Target, a Bacteroidota Rrf2 family transcriptional regulator: MFSKACEYGIRSTILILLHSLHGTRISLCDIAREIESPEAYTAKILQILVKSHLIKSIKGPHGGFEIDRHQLDTMRLEDIVRAIDGNRLITQCCMGLPDCNDENPCPAHRKYKSVKEELKNMLEQTTVYELAIGYEMGLGILKQQHNPIQKS

Starting design, a 94-residue minibinder: HHEDDEGLSPEGRRFRRVMRAYERFARQNLDQLARAESPEDRARLERMAEILNRIMQRVFRRMGLSDERWAEEQRFNRAFFARVREIARRQAAQ

This is the structural model for those sequences.
Amino acid sequence: MFSKACEYGIRSTILILLHSLHGTRISLCDIAREIESPEAYTAKILQILVKSHLIKSIKGPHGGFEIDRHQLDTMRLEDIVRAIDGNRLITQCCMGLPDCNDENPCPAHRKYKSVKEELKNMLEQTTVYELAIGYEMGLGILKQQHNPIQKS
Amino acid sequence: HHEDDEGLSPEGRRFRRVMRAYERFARQNLDQLARAESPEDRARLERMAEILNRIMQRVFRRMGLSDERWAEEQRFNRAFFARVREIARRQAAQ
């Protein structure tokens, strides 16, 4: 599923977008605290997102991270996943066979292809803005991104 | 009618929290829309209002609201979009 780096990257980007909607920036320290991730690990993830031009790092006393206004309604979940993990999630064979493709299919290839297409569509159609609204409305908690053991 | 707003259940407190967040997003959207000076910024803010509405409808449907709380949400939603349209009309007349 999503890597741990992607999970933290998505949660961090949601926080940054919420602050950008309100005209403010959020610091590395505040992000790390809110998502309950080590500051050093969070910094590495944020650097990837900066290098991918998804977020900006602003230095100085009013600095922090922000998202440019032109990206506020258009940034997709796919953009974050691609920046951190590339397209591996949607191109990888479910059996781990390196030569599996439409011309040389493994036994599960056709069935798994439909699942990958749905995943690809979800990533492309989900904006970070709509996830940020859902977070503020209590649909998810950025600190609690794991299922309880009793639930599973 | 059973209980005052002051004696809210856990679900009532959740509804208040969600409504306050909706009001905050809507107010900020309207403030930015009123100050928008380019067609691109205006179109973006209108799309964001539409997305906000779609998400809020989904959230409230999942909460199992009473008729009274649905009526409150509907009154707010109507006022919000009436204001969006009013601002858009004023800007088109400029």

The target's site is helical, with nonpolar residues such as Leu21, Ile133 and Met137 alongside charged Arg69, Asp73, Glu130 and Glu136. The binder meets it with helices 2 and 3. All structures and outcomes here are predictions, not experimental results.

Edits always belong to the binder. Each mutant is made from the baseline, the best design so far, and its edits carry forward only where stated.

## Mutant 1

Q: Binder Phe25 touches target Leu18, Leu21, Ile133, Glu136 and Met137; binder Gln28 hydrogen-bonds to target His22. True or false: F25Y+Q28I binds about as well as the start?

A: False; predicted binding improves, and both edits carry forward. Tyr25 hydrogen-bonds to target Glu136, and both new residues contact target His22. The hydroxyl may anchor the ring.

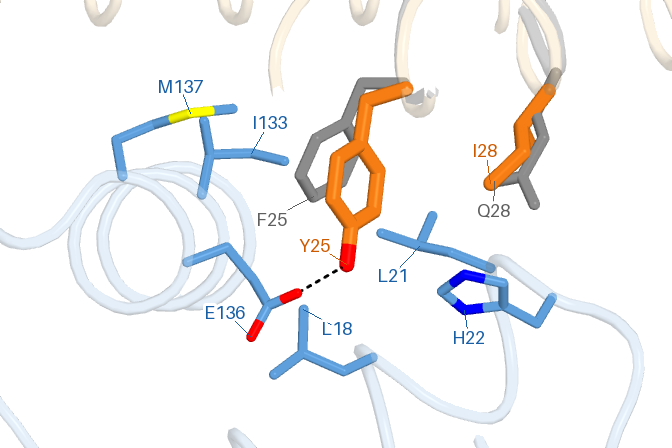
F25Y+Q28I, with old side chains gray, new ones orange, and target residues including His22 and Glu136 blue. Each close-up shows one of several predicted models, with close polar atoms joined by dashes; some don't hold up in repeat predictions, and the text doesn't count them.

## Mutant 2

Q: Binder Tyr25 bonds to target Glu136; binder Met48 lies against target Leu72, Asp73 and Tyr129. Does Y25F+M48L improve recognition?

A: No, predicted recognition worsens greatly, and no reliable pose emerges. Losing the hydroxyl, methionine's reach, or both could be responsible.

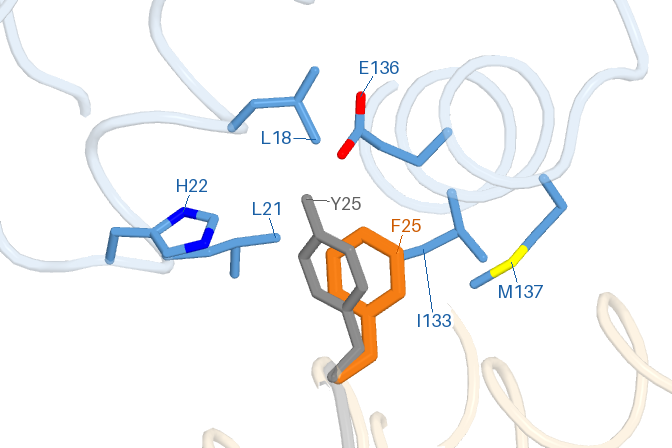
Y25F overlaid on the baseline pose, near target Ile133 and Glu136.

## Mutant 3

Q: Binder Arg14 and Arg58 lack stable contacts, while Ile51 touches target Tyr129 and Glu130. Is R14E+I51T+R58Y better, worse or equivalent?

A: A better predicted binder, and the new baseline. Thr51 keeps both contacts and Tyr58 reaches target Leu139, though binder Val18 leaves target Met137. The added packing may help, but no edit is isolated.

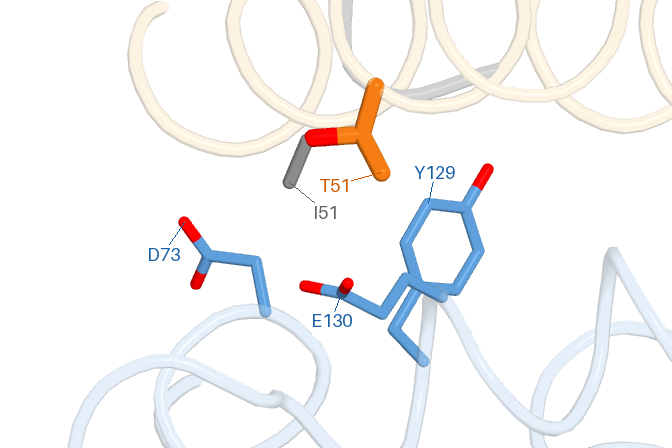
I51T beside target Tyr129 and Glu130.

## Mutant 4

Q: Binder Asp41 grazes target Arg69, whose backbone hydrogen-bonds to binder Arg44. Would you expect D41G+R44A to help engagement?

A: No, it is predicted to hinder engagement severely, leaving the binder's placement uncertain. Trimming both side chains probably removes a polar anchor.

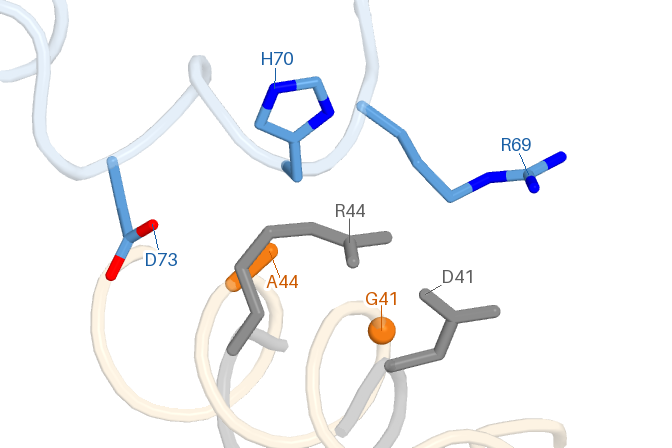
D41G+R44A overlaid on the baseline pose, near target Arg69 and Asp73.

## Mutant 5

Q: Binder Ile55 touches target Glu130 and Ile133; binder Arg62 has no lasting partner. Does I55V+R62Q hurt binding?

A: No, it helps predicted binding, and both edits stay. Val55 keeps those contacts, Gln62 makes none, and binder Val18 regains target Met137. The smaller valine may let the helices settle.

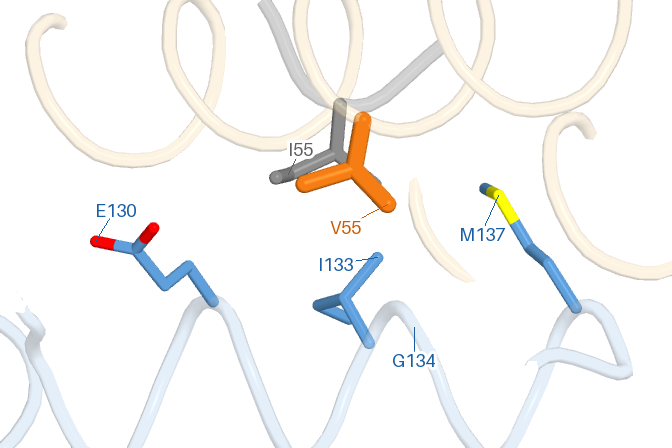
I55V beside target Glu130 and Ile133.

## Mutant 6

Q: Binder Ala21 brushes target Glu136 and Met137; binder Gln57 lacks stable contacts. True or false: A21G+Q57R binds about as well as the baseline?

A: False; predicted binding is far worse. The edited positions change little in contact, but binder Gln32 loses its bond to target Leu21's backbone. The cause is unclear.

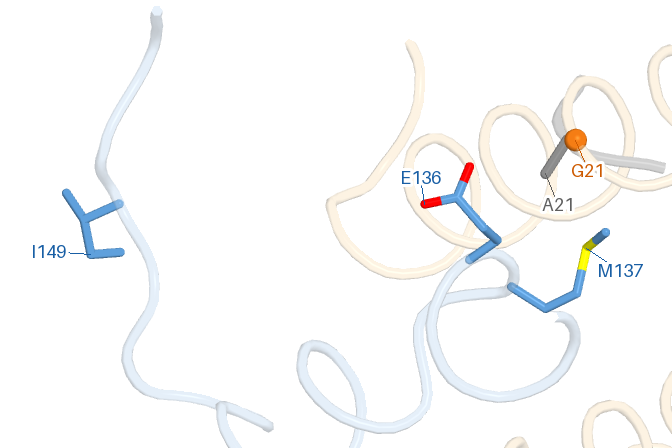
A21G near target Glu136 and Met137.

## Mutant 7

Q: Binder Ala21 only skims the target, and Asn77 makes no lasting contact. Does A21G+N77S improve recognition?

A: No; predicted recognition is about the same. Gly21 grazes target Met137, and binder Ser77 stays unengaged. Glycine seems tolerable here, so the previous loss may involve Q57R.

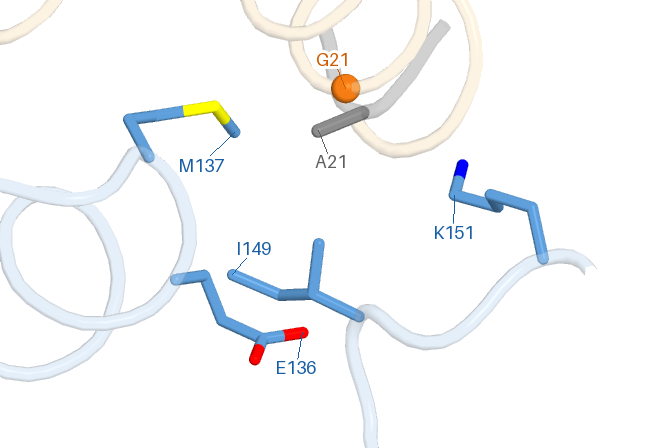
A21G beside target Glu136 and Met137.

## Mutant 8

Q: Binder Asp5 and Gly12 lack stable contacts, while Val59 touches target Met137. Is D5E+G12E+V59I better, worse or equivalent?

A: A worse predicted binder. Ile59 adds target Leu139, but target Met137 trades binder Val18 and Tyr22 for Arg17 and Ala21. Extra bulk may disturb this cluster.

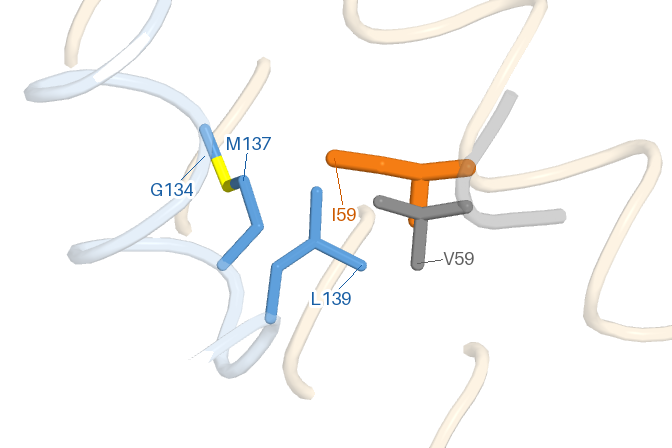
V59I near target Gly134, Met137 and Leu139.

## Mutant 9

Q: Binder Glu23 has no regular partner, while Val59 rests on target Met137. Should E23R+V59I help engagement?

A: No, modelled engagement weakens. Ile59 again reaches target Leu139, and binder Tyr22 again loses target Met137. The repetition casts suspicion on V59I.

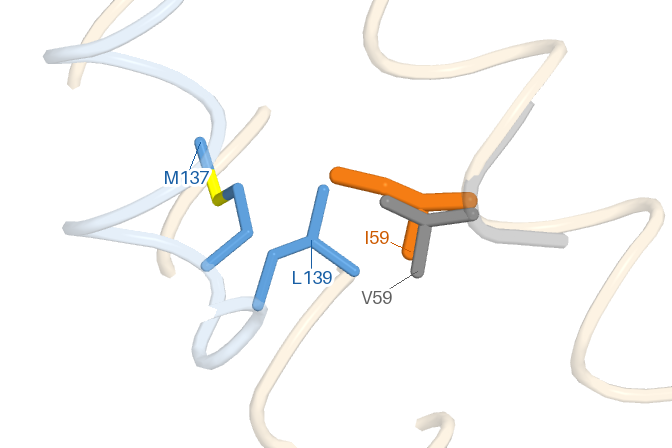
V59I beside target Met137 and Leu139.

## Mutant 10

Q: Binder Val18 and Val59 touch target Met137; binder Asp41 now forms a salt bridge with target Arg69. Does V18I+D41N+V59L hurt binding?

A: Yes, predicted binding falls sharply. Ile18 and Leu59 add target Ile141 and Gly138 respectively, but neutral Asn41 loses the bridge. Lost charge or crowding may outweigh the new contacts.

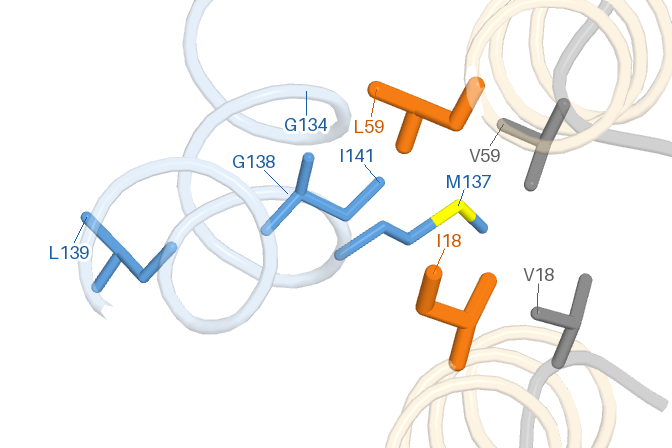
V18I+V59L near target Met137, Gly138 and Ile141.

## Mutant 11

Q: Binder Tyr22 touches target Met137; binder Val55 touches target Glu130 and Ile133. True or false: Y22L+V55Y roughly matches the baseline?

A: False; predicted binding is far worse. Leu22 merely grazes target Ile133, while Tyr55 extends onto target Gly134 and Met137. The binder shifts, breaking polar links from its Arg24, Tyr25 and Gln32. The large ring may act as a wedge.

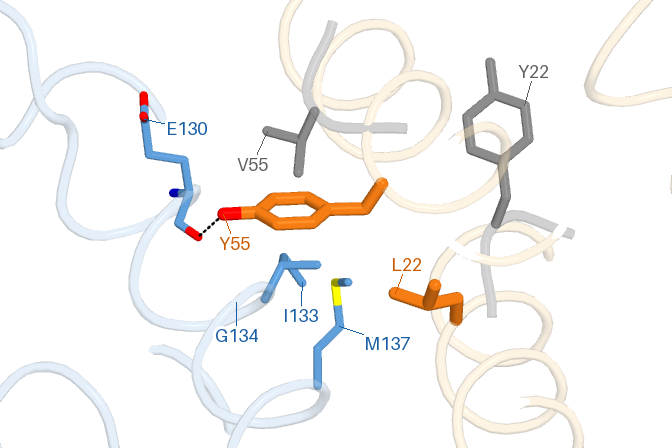
Y22L+V55Y near target Glu130, Ile133 and Met137.

## Mutant 12

Q: Binder Arg24 pairs with target Glu136; binder Ile28 rests on target His22. Does R24H+I28Q improve recognition?

A: No, predicted recognition worsens. His24 hydrogen-bonds to target His22, which binder Gln28 only brushes. That bond seems a poor exchange for the salt bridge and packing.

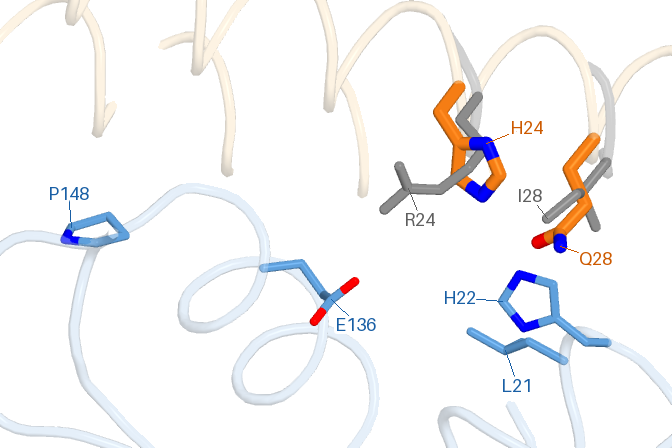
R24H+I28Q near target His22 and Glu136.

## Mutant 13

Q: Binder Val55 touches target Glu130 and Ile133; binder Met56 touches target Met137. Is V55I+M56E better, worse or equivalent?

A: About equivalent in predicted binding. Both positions keep their partners, although binder Arg24 loses its bridge. Neither that bridge nor valine at 55 therefore appears essential.

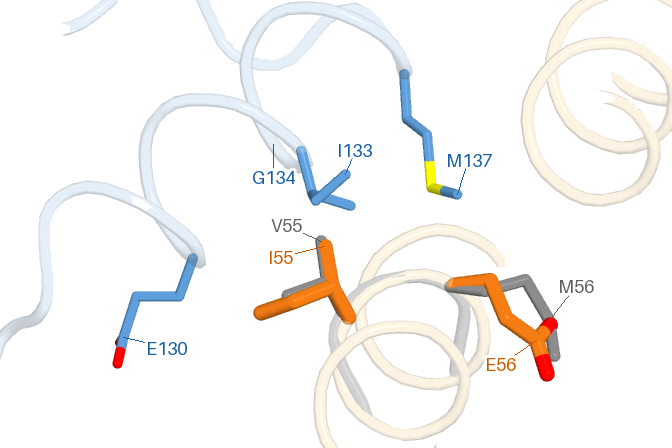
V55I+M56E near target Glu130, Ile133 and Met137.

## Mutant 14

Q: In this baseline, neither binder Asn53 nor Tyr58 consistently touches the target. Would you expect N53D+Y58R to help engagement?

A: No, it is predicted to hinder engagement, even though Arg58 gains a salt bridge with target Glu130. The contacts do not explain this.

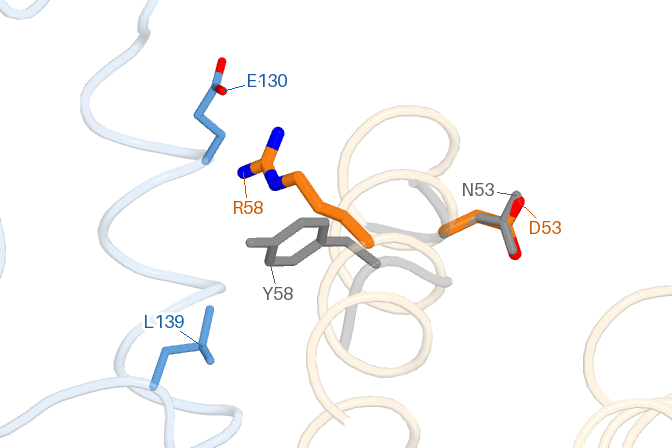
N53D+Y58R with target Glu130 and Leu139.

## Mutant 15

Q: Binder Ala21 skims target Glu136, binder Tyr25 bonds to it, and binder Asp41 pairs with target Arg69. Does A21R+Y25R+D41E hurt binding?

A: Yes, predicted binding suffers. Glu41 keeps its bridge and both arginines bond to target Glu136, but Arg25 loses target His22. Charge pairing may not replace aromatic packing.

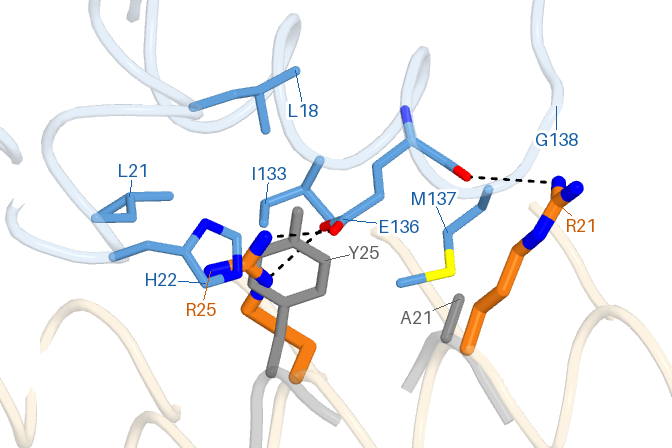
A21R+Y25R near target His22, Glu136 and Met137.

## Mutant 16

Q: Binder Val18 touches target Met137; binder Asp41 bridges to target Arg69. True or false: V18L+D41T binds about as well as the baseline?

A: False; predicted binding is far worse. Leu18 keeps its partner, but Thr41 disengages, and binder Arg24 and Gln32 lose polar links. The missing negative charge is again a plausible cause.

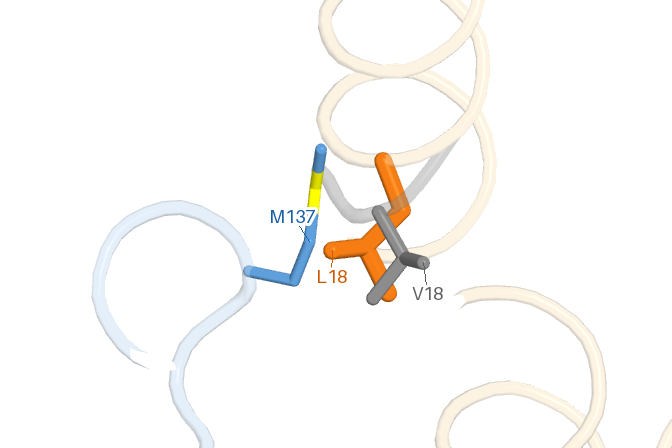
V18L beside target Met137.

## Mutant 17

Q: Binder Tyr25 spans target Leu21, His22, Ile133 and Glu136; binder Val55 touches target Glu130 and Ile133. Does Y25L+V55A improve recognition?

A: No, predicted recognition worsens. The pose shifts, Leu25 loses target Leu21, His22 and the hydrogen bond, and Ala55 loses target Glu130. These smaller side chains probably underfill the interface.

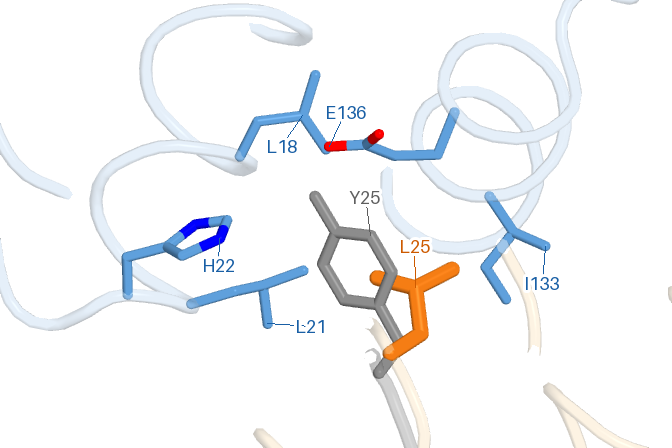
Y25L near target Leu21, His22 and Glu136.

## Mutant 18

Q: Binder Tyr25 and Arg47 bond to target Glu136 and Asp73 respectively; binder Met48 touches target Leu72, Asp73 and Tyr129. Is Y25N+R47L+M48L better, worse or equivalent?

A: A far worse predicted binder. In a shifted pose, Asn25 keeps the hydrogen bond but packs less, Leu47 loses the salt bridge, and Leu48 leaves target Leu72. Bonds to target Arg69 also break. Several anchors probably weaken together.

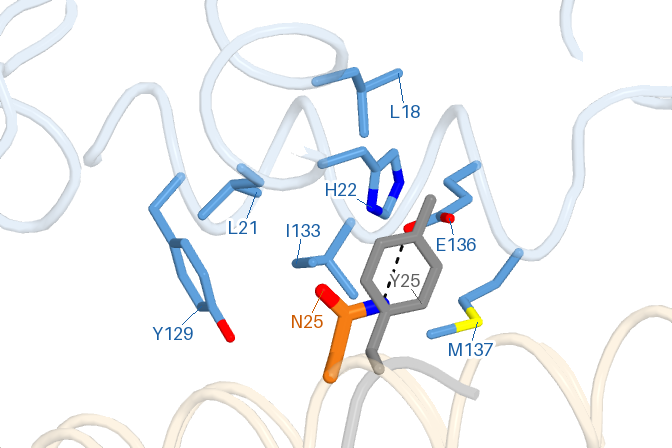
Y25N near target Ile133 and Glu136.

## What the target wants

The best design is mutant 5, carrying R14E+F25Y+Q28I+I51T+I55V+R58Y+R62Q. It is predicted to bind far better than the start, with a confidently modelled interface.

Final sequence: HHEDDEGLSPEGREFRRVMRAYERYARINLDQLARAESPEDRARLERMAETLNRVMQYVFRQMGLSDERWAEEQRFNRAFFARVREIARRQAAQ

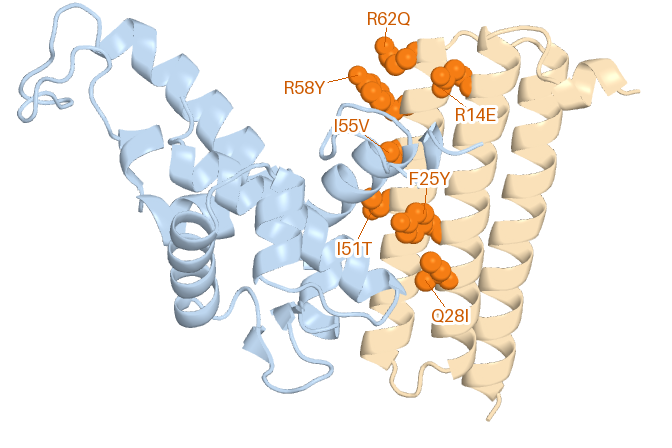
The final complex, with the target pale blue, the binder pale orange and changed side chains as orange spheres.

Because edits came in groups, individual preferences are inferences. On binder helix 2, the predictions favor Tyr25, combining aromatic packing with a hydrogen bond to target Glu136. Binder Ile28 covers target His22, while binder Arg24 and Gln32 add polar links.

On helix 3, they favor acidic Asp41 and basic Arg44 and Arg47 facing target Arg69 and Asp73, with flexible binder Met48 reaching target Leu72. Modest side chains suit binder positions 51 and 55, as do valines at 18 and 59 around target Met137.

The predictions argue against removing the charge at binder position 41, replacing tyrosine at 25, placing a large ring at 55 or enlarging 59. New contacts seldom seem to repay disturbing the existing ones.